The target, a DUF2247 domain-containing protein from Bacilli (possibly a single domain of it): MKLADFRKRGLKYSWKTIYVGITQFFLTEEAISDYAVELMEKGDDSEIICDLAWQVDSNDLDQVLSDIKNSFFPNLKVEEIKQEERKLRLIHLTDLKEKNLDEKELLEEITKFYDDHDYPEEMASFIPYMPQEFASTNQDMVNRFYDFLRSEKTKLISELKGNCEQIR

The starting design, a 76-residue minibinder: TKKREIKKAIRKIEKLKELMKQNEEKIEEYKKKFEKAPDGEEKEYPKYKIISYEEVQKRLEKLLIKAKEKLEELEK

Predicted starting complex, target first:
């Protein structure tokens, strides 16, 4: 996942998004320097932004993330973490839908996401190896996945109203 | 990086253990429902659920073994 994937979908991102995305394994450390460079191109010449524009050594990542949190959002709330997580998840799963995979391949990729991203409870109803309320075909589970994406997109409408040219 | 993959593996092991605990609780719940249900057709639904959750438990155990093996490999 790259910051360009947010822009493609008109979704806002911030230092909170990058922090949550890296700590939850959606993003890599490259997102830090990419965003810092973007802010510099928009006229931010502050020392911290200029320092973050250098490529982050993977050995320093924990300290750099701590410095970002303390500088930009020292009081990160659980509700804010969950909001960023749902946005990151929507981007990833929407990308899977847009690959036009067959039903079996799509469910395999959705299952890989489930296994890699903390087994989200709201996804269990379209994971083939999880118990289903009723006997389900692959088509039934894919239809529930599509319904899930529509529901999540609707819930994030206020975030989708965000102007992507205003990315900071 | 290797350090980042280690953190991911540790997190996955923790989340798998939580899911396996929830799944075991479901197995026990449906075993109780099975014992209380009248003999015949009313036992079939709880029986189906027990089998389903037990199959899931076997898969989660396999995933946990794989996650632990990956962590050991990364820590060498």
């Amino acid at each position: 996942m790259k910051l360009a994937d947010f822009r493609k979908r008109g979704l806002k991102y911030s230092w909170k998004t990058i922090y949550v995305g890296i700590t939850q394994f959606f993003l890599t450390e490259e997102a830090i320097s990419d965003y810092a460079v973007e802010l510099m191109e928009k006229g931010d010449d502050s020392e911290i932004i200029c320092d973050l524009a250098w490529q982050v050594d993977s050995n320093d990542l924990d300290q750099v993330l701590s410095d970002i949190k303390n500088s930009f959002f020292p009081n990160l709330k659980v509700e804010e973490i969950k909001q960023e997580e749902r946005k990151l998840r929507l981007i990833h799963l929407t990308d899977l839908k847009e690959k036009n995979l067959d039903e079996k391949e799509l469910l395999e990729e959705i299952t890989k996401f489930y296994d890699d991203h903390d087994y989200p409870e709201e996804m269990a109803s379209f994971i083939p190896y999880m118990p289903q309320e009723f006997a389900s075909t692959n088509q039934d589970m894919v239809n529930r996945f599509y319904d899930f994406l529509r529901s999540e997109k609707t819930k994030l409408i206020s975030e989708l109203k965000g102007n992507c040219e205003q990315i900071r | 990086t290797k350090k980042r993959e280690i953190k991911k593996a540790i997190r996955k092991i923790e989340k798998l253990k939580e899911l396996m605990k929830q799944n075991e609780e479901k197995i026990e719940e449906y075993k109780k429902k099975f014992e209380k249900a009248p003999d015949g057709e009313e036992k079939e639904y709880p029986k189906y659920k027990i089998i389903s959750y037990e199959e899931v438990q076997k898969r989660l155990e396999k995933l946990l073994i794989k996650a632990k093996e990956k962590l050991e490999e990364l820590e060498k």

The binder met the target with two helices. Helix 1 lay along the target's I22, F25 and L27, the acidic D62, D115, D116 and D118, and the ring of Y119. Helix 2 faced a target loop running from Y129 through Q132. Every structure and binding outcome described here came from computation, not experiment. Each mutant was compared with the working design, the best found up to that point.

## Mutant 1: T1->M

The binder's N-terminal T1 rested against target S58. With methionine there, the mutant came out behind in the prediction. M1 only grazed S58, so the longer, flexible side chain apparently gave up a small contact without finding another. The mutation was dropped.

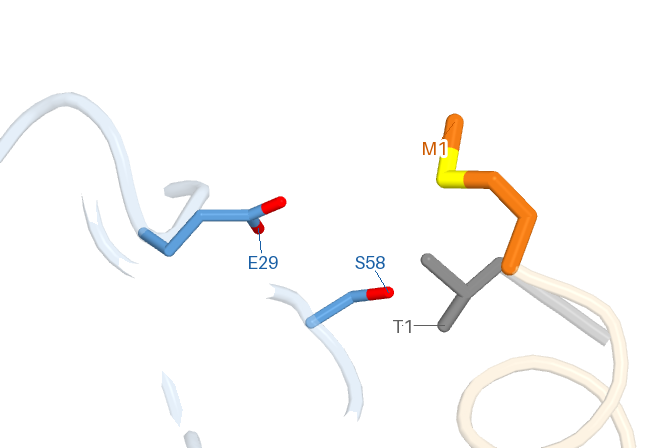
T1->M near target E29 and S58, with the old side chain in gray, the new one in orange and target residues in blue. These views use one predicted model apiece and draw its polar contacts as dashes; the text follows the consensus of the predictions, so the two can differ.

## Mutant 2: L19->F

L19, in helix 1, packed against target Y119. Phenylalanine was predicted to destabilize the complex. F19 reached Y114, Y129 and M130 as well as Y119, but the binder shifted. Despite new salt bridges to D115 and D116, its N-terminal end lost contacts with S58, D62 and the I22 backbone. The ring probably fitted only by displacing the helix, and leucine stayed.

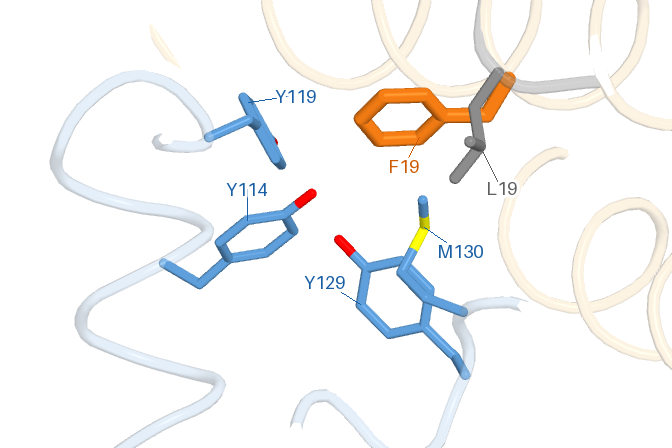
L19->F with target Y114, Y119, Y129 and M130, the old binder laid onto the new pose.

## Mutant 3: K49->R

In helix 2, K49 donated a hydrogen bond to the backbone of target Q132. Predicted affinity rose with arginine. R49 made the same bond, so the contacts did not explain the gain. The mutation entered the working design.

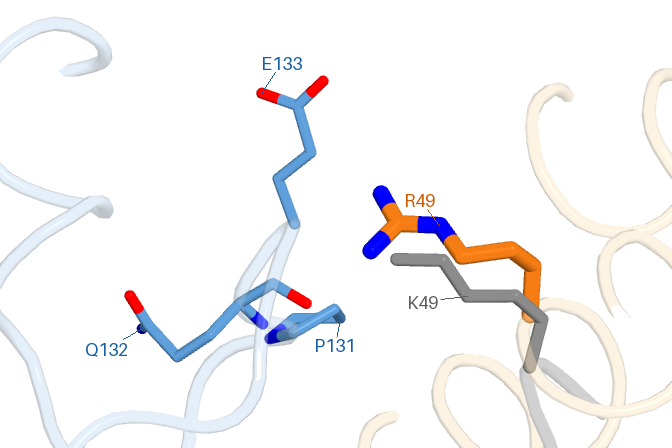
K49->R beside target P131, Q132 and E133.

## Mutant 4: L60->W

L60, farther along helix 2, scarcely reached target Y129. The change to tryptophan was predicted to stabilize the complex. W60 packed against Y119, Y129 and M130 and hydrogen-bonded to Y129. Binder V56 also gained contact with Y129, and K12 with the D115 backbone. The indole likely filled space that leucine had left open, offering both a broad nonpolar face and a hydrogen-bond donor. W60 was carried forward.

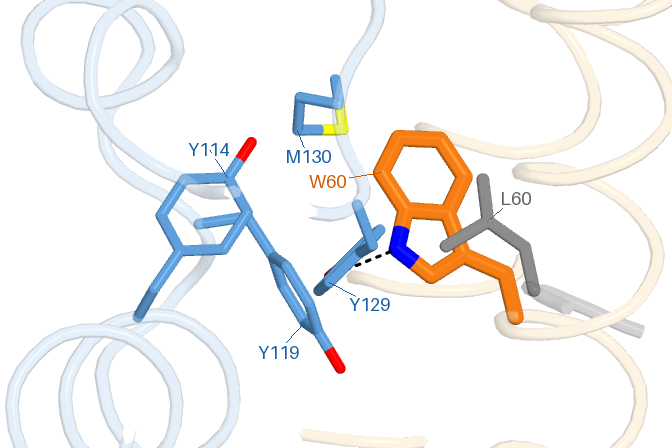
L60->W among target Y114, Y119, Y129 and M130.

## Mutant 5: Y53->H

Y53 of helix 2 lay against target P131. Histidine left predicted affinity about level. H53 still packed on the proline, and binder Y48 gained a hydrogen bond to the Q132 backbone. Either flat ring seemed able to cover P131, and tyrosine was retained.

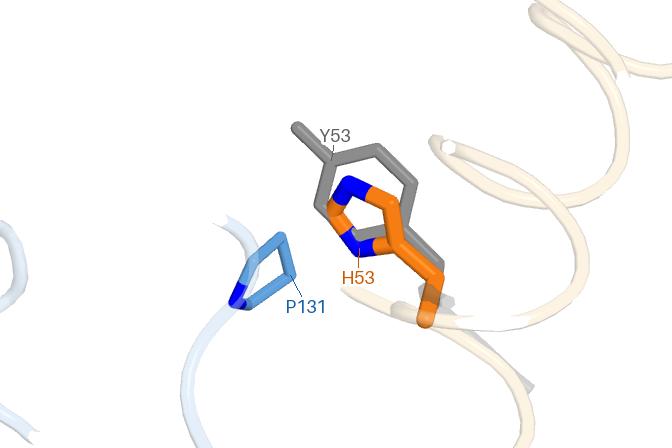
Y53->H next to target P131.

## Mutant 6: K8->E

K8, in helix 1, packed on target F25. The glutamate mutant came out far behind in the prediction. No reliable pose emerged, so its contacts could not be read. Plausibly, the mutation shortened the nonpolar stretch lying on F25 and brought a negative charge toward the acidic patch around D116. Lysine remained.

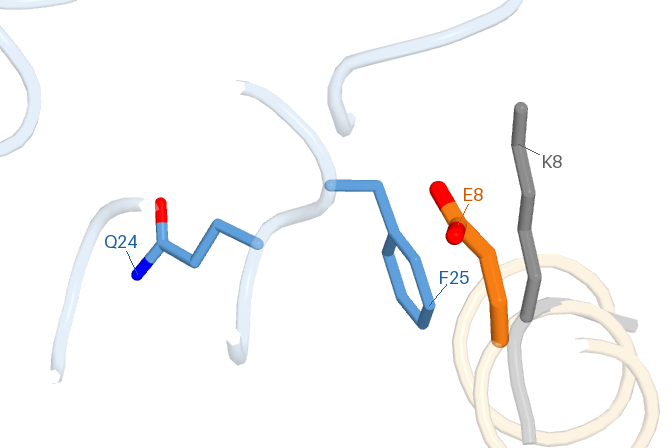
K8->E with target Q24 and F25, the mutant laid onto the earlier design's pose.

## Mutant 7: V56->T

V56 of helix 2 sat against target Y129, M130 and P131. On substitution with threonine, predicted affinity rose. T56 kept that packing and added a hydrogen bond to the Y129 backbone. Binder Y45 now engaged E133 and F134, and Y48 bonded to the Q132 backbone, while R11 left F25. Threonine is shaped much like valine, so its hydroxyl could probably satisfy the loop's backbone without disturbing the fit. T56 joined the working design.

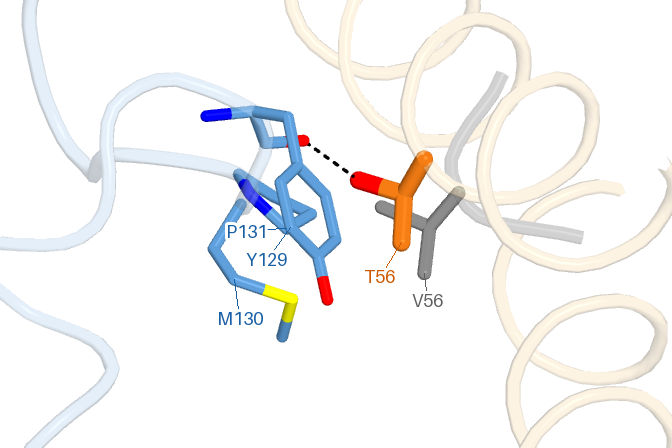
V56->T against target Y129, M130 and P131.

## Mutant 8: R49->D

R49 was hydrogen-bonded to the backbone of target Q132. Aspartate in its place was predicted to destabilize the complex. D49 held no lasting contact with the target. Binder Y45 lost E133 and F134, and K3 lost D62, although R11 returned to F25. A short carboxylate cannot donate arginine's hydrogen bond and may have been repelled by nearby E133. Arginine was kept.

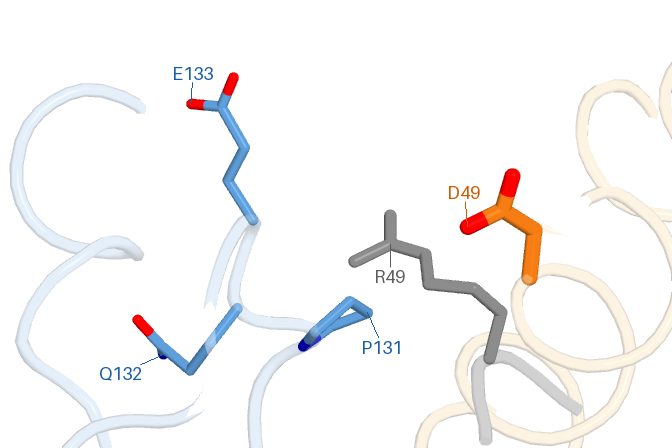
R49->D beside target P131, Q132 and E133.

## Mutant 9: K15->L

K15, in helix 1, packed along target D118 and Y119. Predicted affinity fell sharply with leucine. L15 touched the same residues, but the binder's N-terminal end lost contacts with S58, D62 and the L27 backbone. Packing alone was evidently not enough. Lysine's charge may have complemented D118 even without a salt bridge, or its unbranched chain may have fitted better. The mutation was discarded.

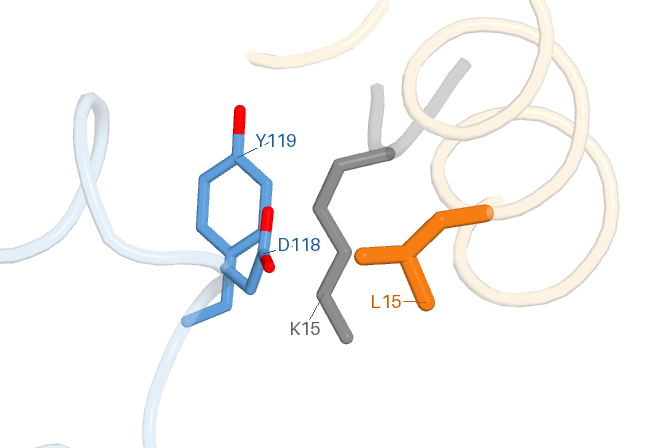
K15->L alongside target D118 and Y119.

## Mutant 10: S52->M

The small S52 of helix 2 touched target P131. Methionine came out behind in the prediction. M52 still packed on P131, but binder Y45 lost E133 and F134, and Y48 lost its bond to Q132. The extra bulk may have held the loop away from the helix, and serine stayed.

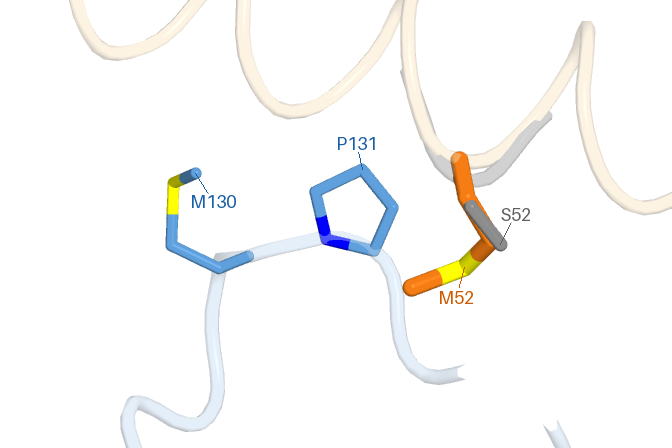
S52->M near target M130 and P131.

## Mutant 11: R4->L

R4, early in helix 1, bonded to the backbones of target I22 and L27 and packed on I22 and F25. Leucine made little difference to predicted affinity. L4 packed on T23 instead, and the salt bridges from binder K3 and K7 to D62 disappeared. New contacts from binder T1 to L61, E5 to F25 and K8 to the D116 backbone may have compensated. The working design kept R4.

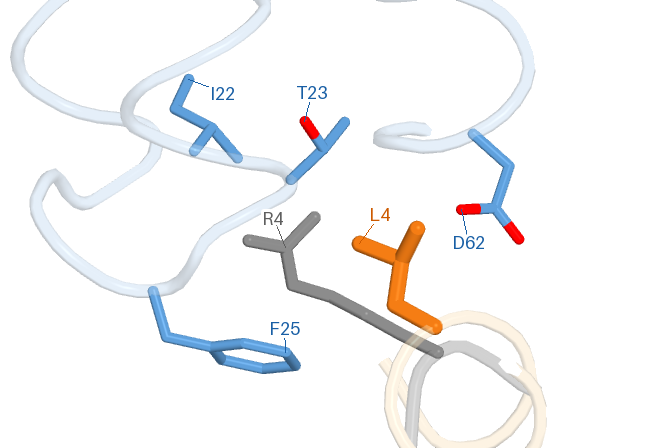
R4->L with target I22, T23, F25 and D62, the old binder laid onto the new pose.

## Mutant 12: R11->L

R11 of helix 1 lay against target D118 and formed a salt bridge with it. The leucine mutant roughly tied with the working design in the prediction. L11 gave up D118 and merely brushed F25. The bridge thus seemed to add little, as is common when water competes for both charges. The mutation was not adopted.

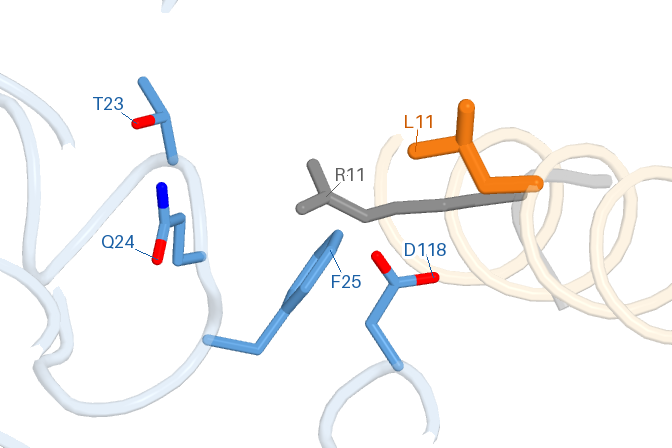
R11->L near target T23, Q24, F25 and D118.

## Mutant 13: K3->Y

K3, at the start of helix 1, formed a salt bridge with target D62. With tyrosine, predicted affinity held about steady. Y3 packed on D62 and hydrogen-bonded to it, while binder R4 lost its packing on I22. A positive charge appeared unnecessary here, but the ring brought no gain and was left out.

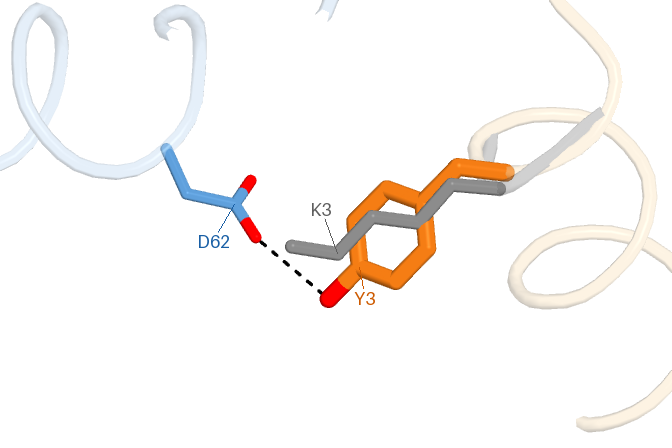
K3->Y facing target D62.

## Mutant 14: K3->Q

The same K3, paired with target D62, was changed to glutamine. The complex was predicted to be about as stable as before. Q3 made no persistent target contact, which suggested that this position contributed little, perhaps because binder K7 also paired with D62. Lysine stayed.

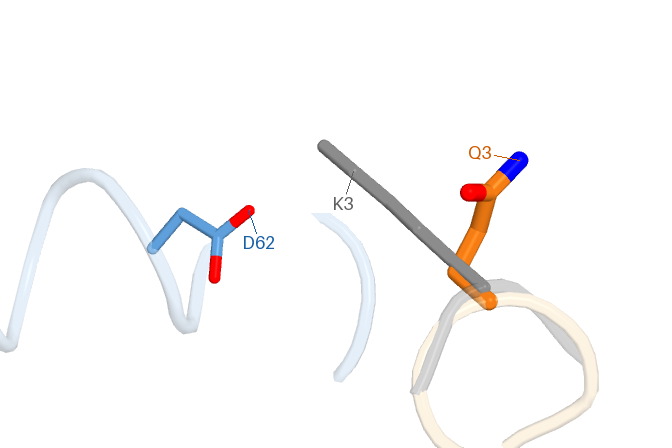
K3->Q facing target D62.

## Mutant 15: R49->H

R49, with its bond to the target's Q132 backbone, was replaced by histidine. The prediction put this mutant about even with the working design. H49 only skimmed Q132 and E133, and binder Y45 lost E133 and F134. Since those contacts proved dispensable, the earlier penalty for aspartate more likely reflected its negative charge. R49 was retained.

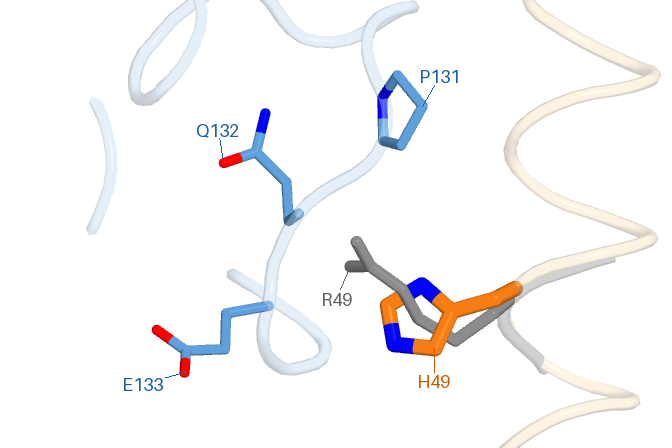
R49->H beside target P131, Q132 and E133.

## The final design

The best design overall combined K49->R, L60->W and V56->T: TKKREIKKAIRKIEKLKELMKQNEEKIEEYKKKFEKAPDGEEKEYPKYRIISYEETQKRWEKLLIKAKEKLEELEK

It came out far ahead of the starting design in the prediction, with a confidently modelled interface. All three mutations lay in helix 2.

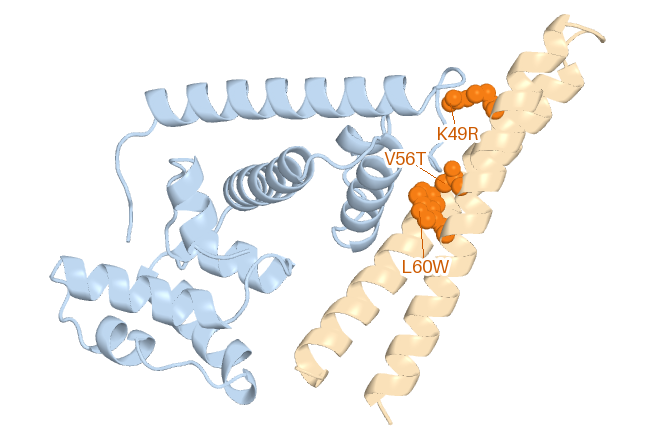
The final complex, with the target in pale blue, the binder in pale orange and the side chains that differ from the start as orange spheres.

## What the target wants

The predictions favored a close fit to target Y119 and the Y129 to P131 loop. That meant a large aromatic donor, tryptophan, at binder position 60 and a compact hydroxyl, threonine, at 56. Position 52 did better small, and 53 accepted either ring tried. Arginine or histidine suited 49.

On helix 1, the predictions favored lysine at 8, against target F25, lysine at 15, against D118 and Y119, and leucine at 19. The polar contacts of binder positions 3, 4 and 11 were individually replaceable. The changes they disfavored were acids at 8 or 49, leucine at 15, and larger side chains at 1, 19 or 52.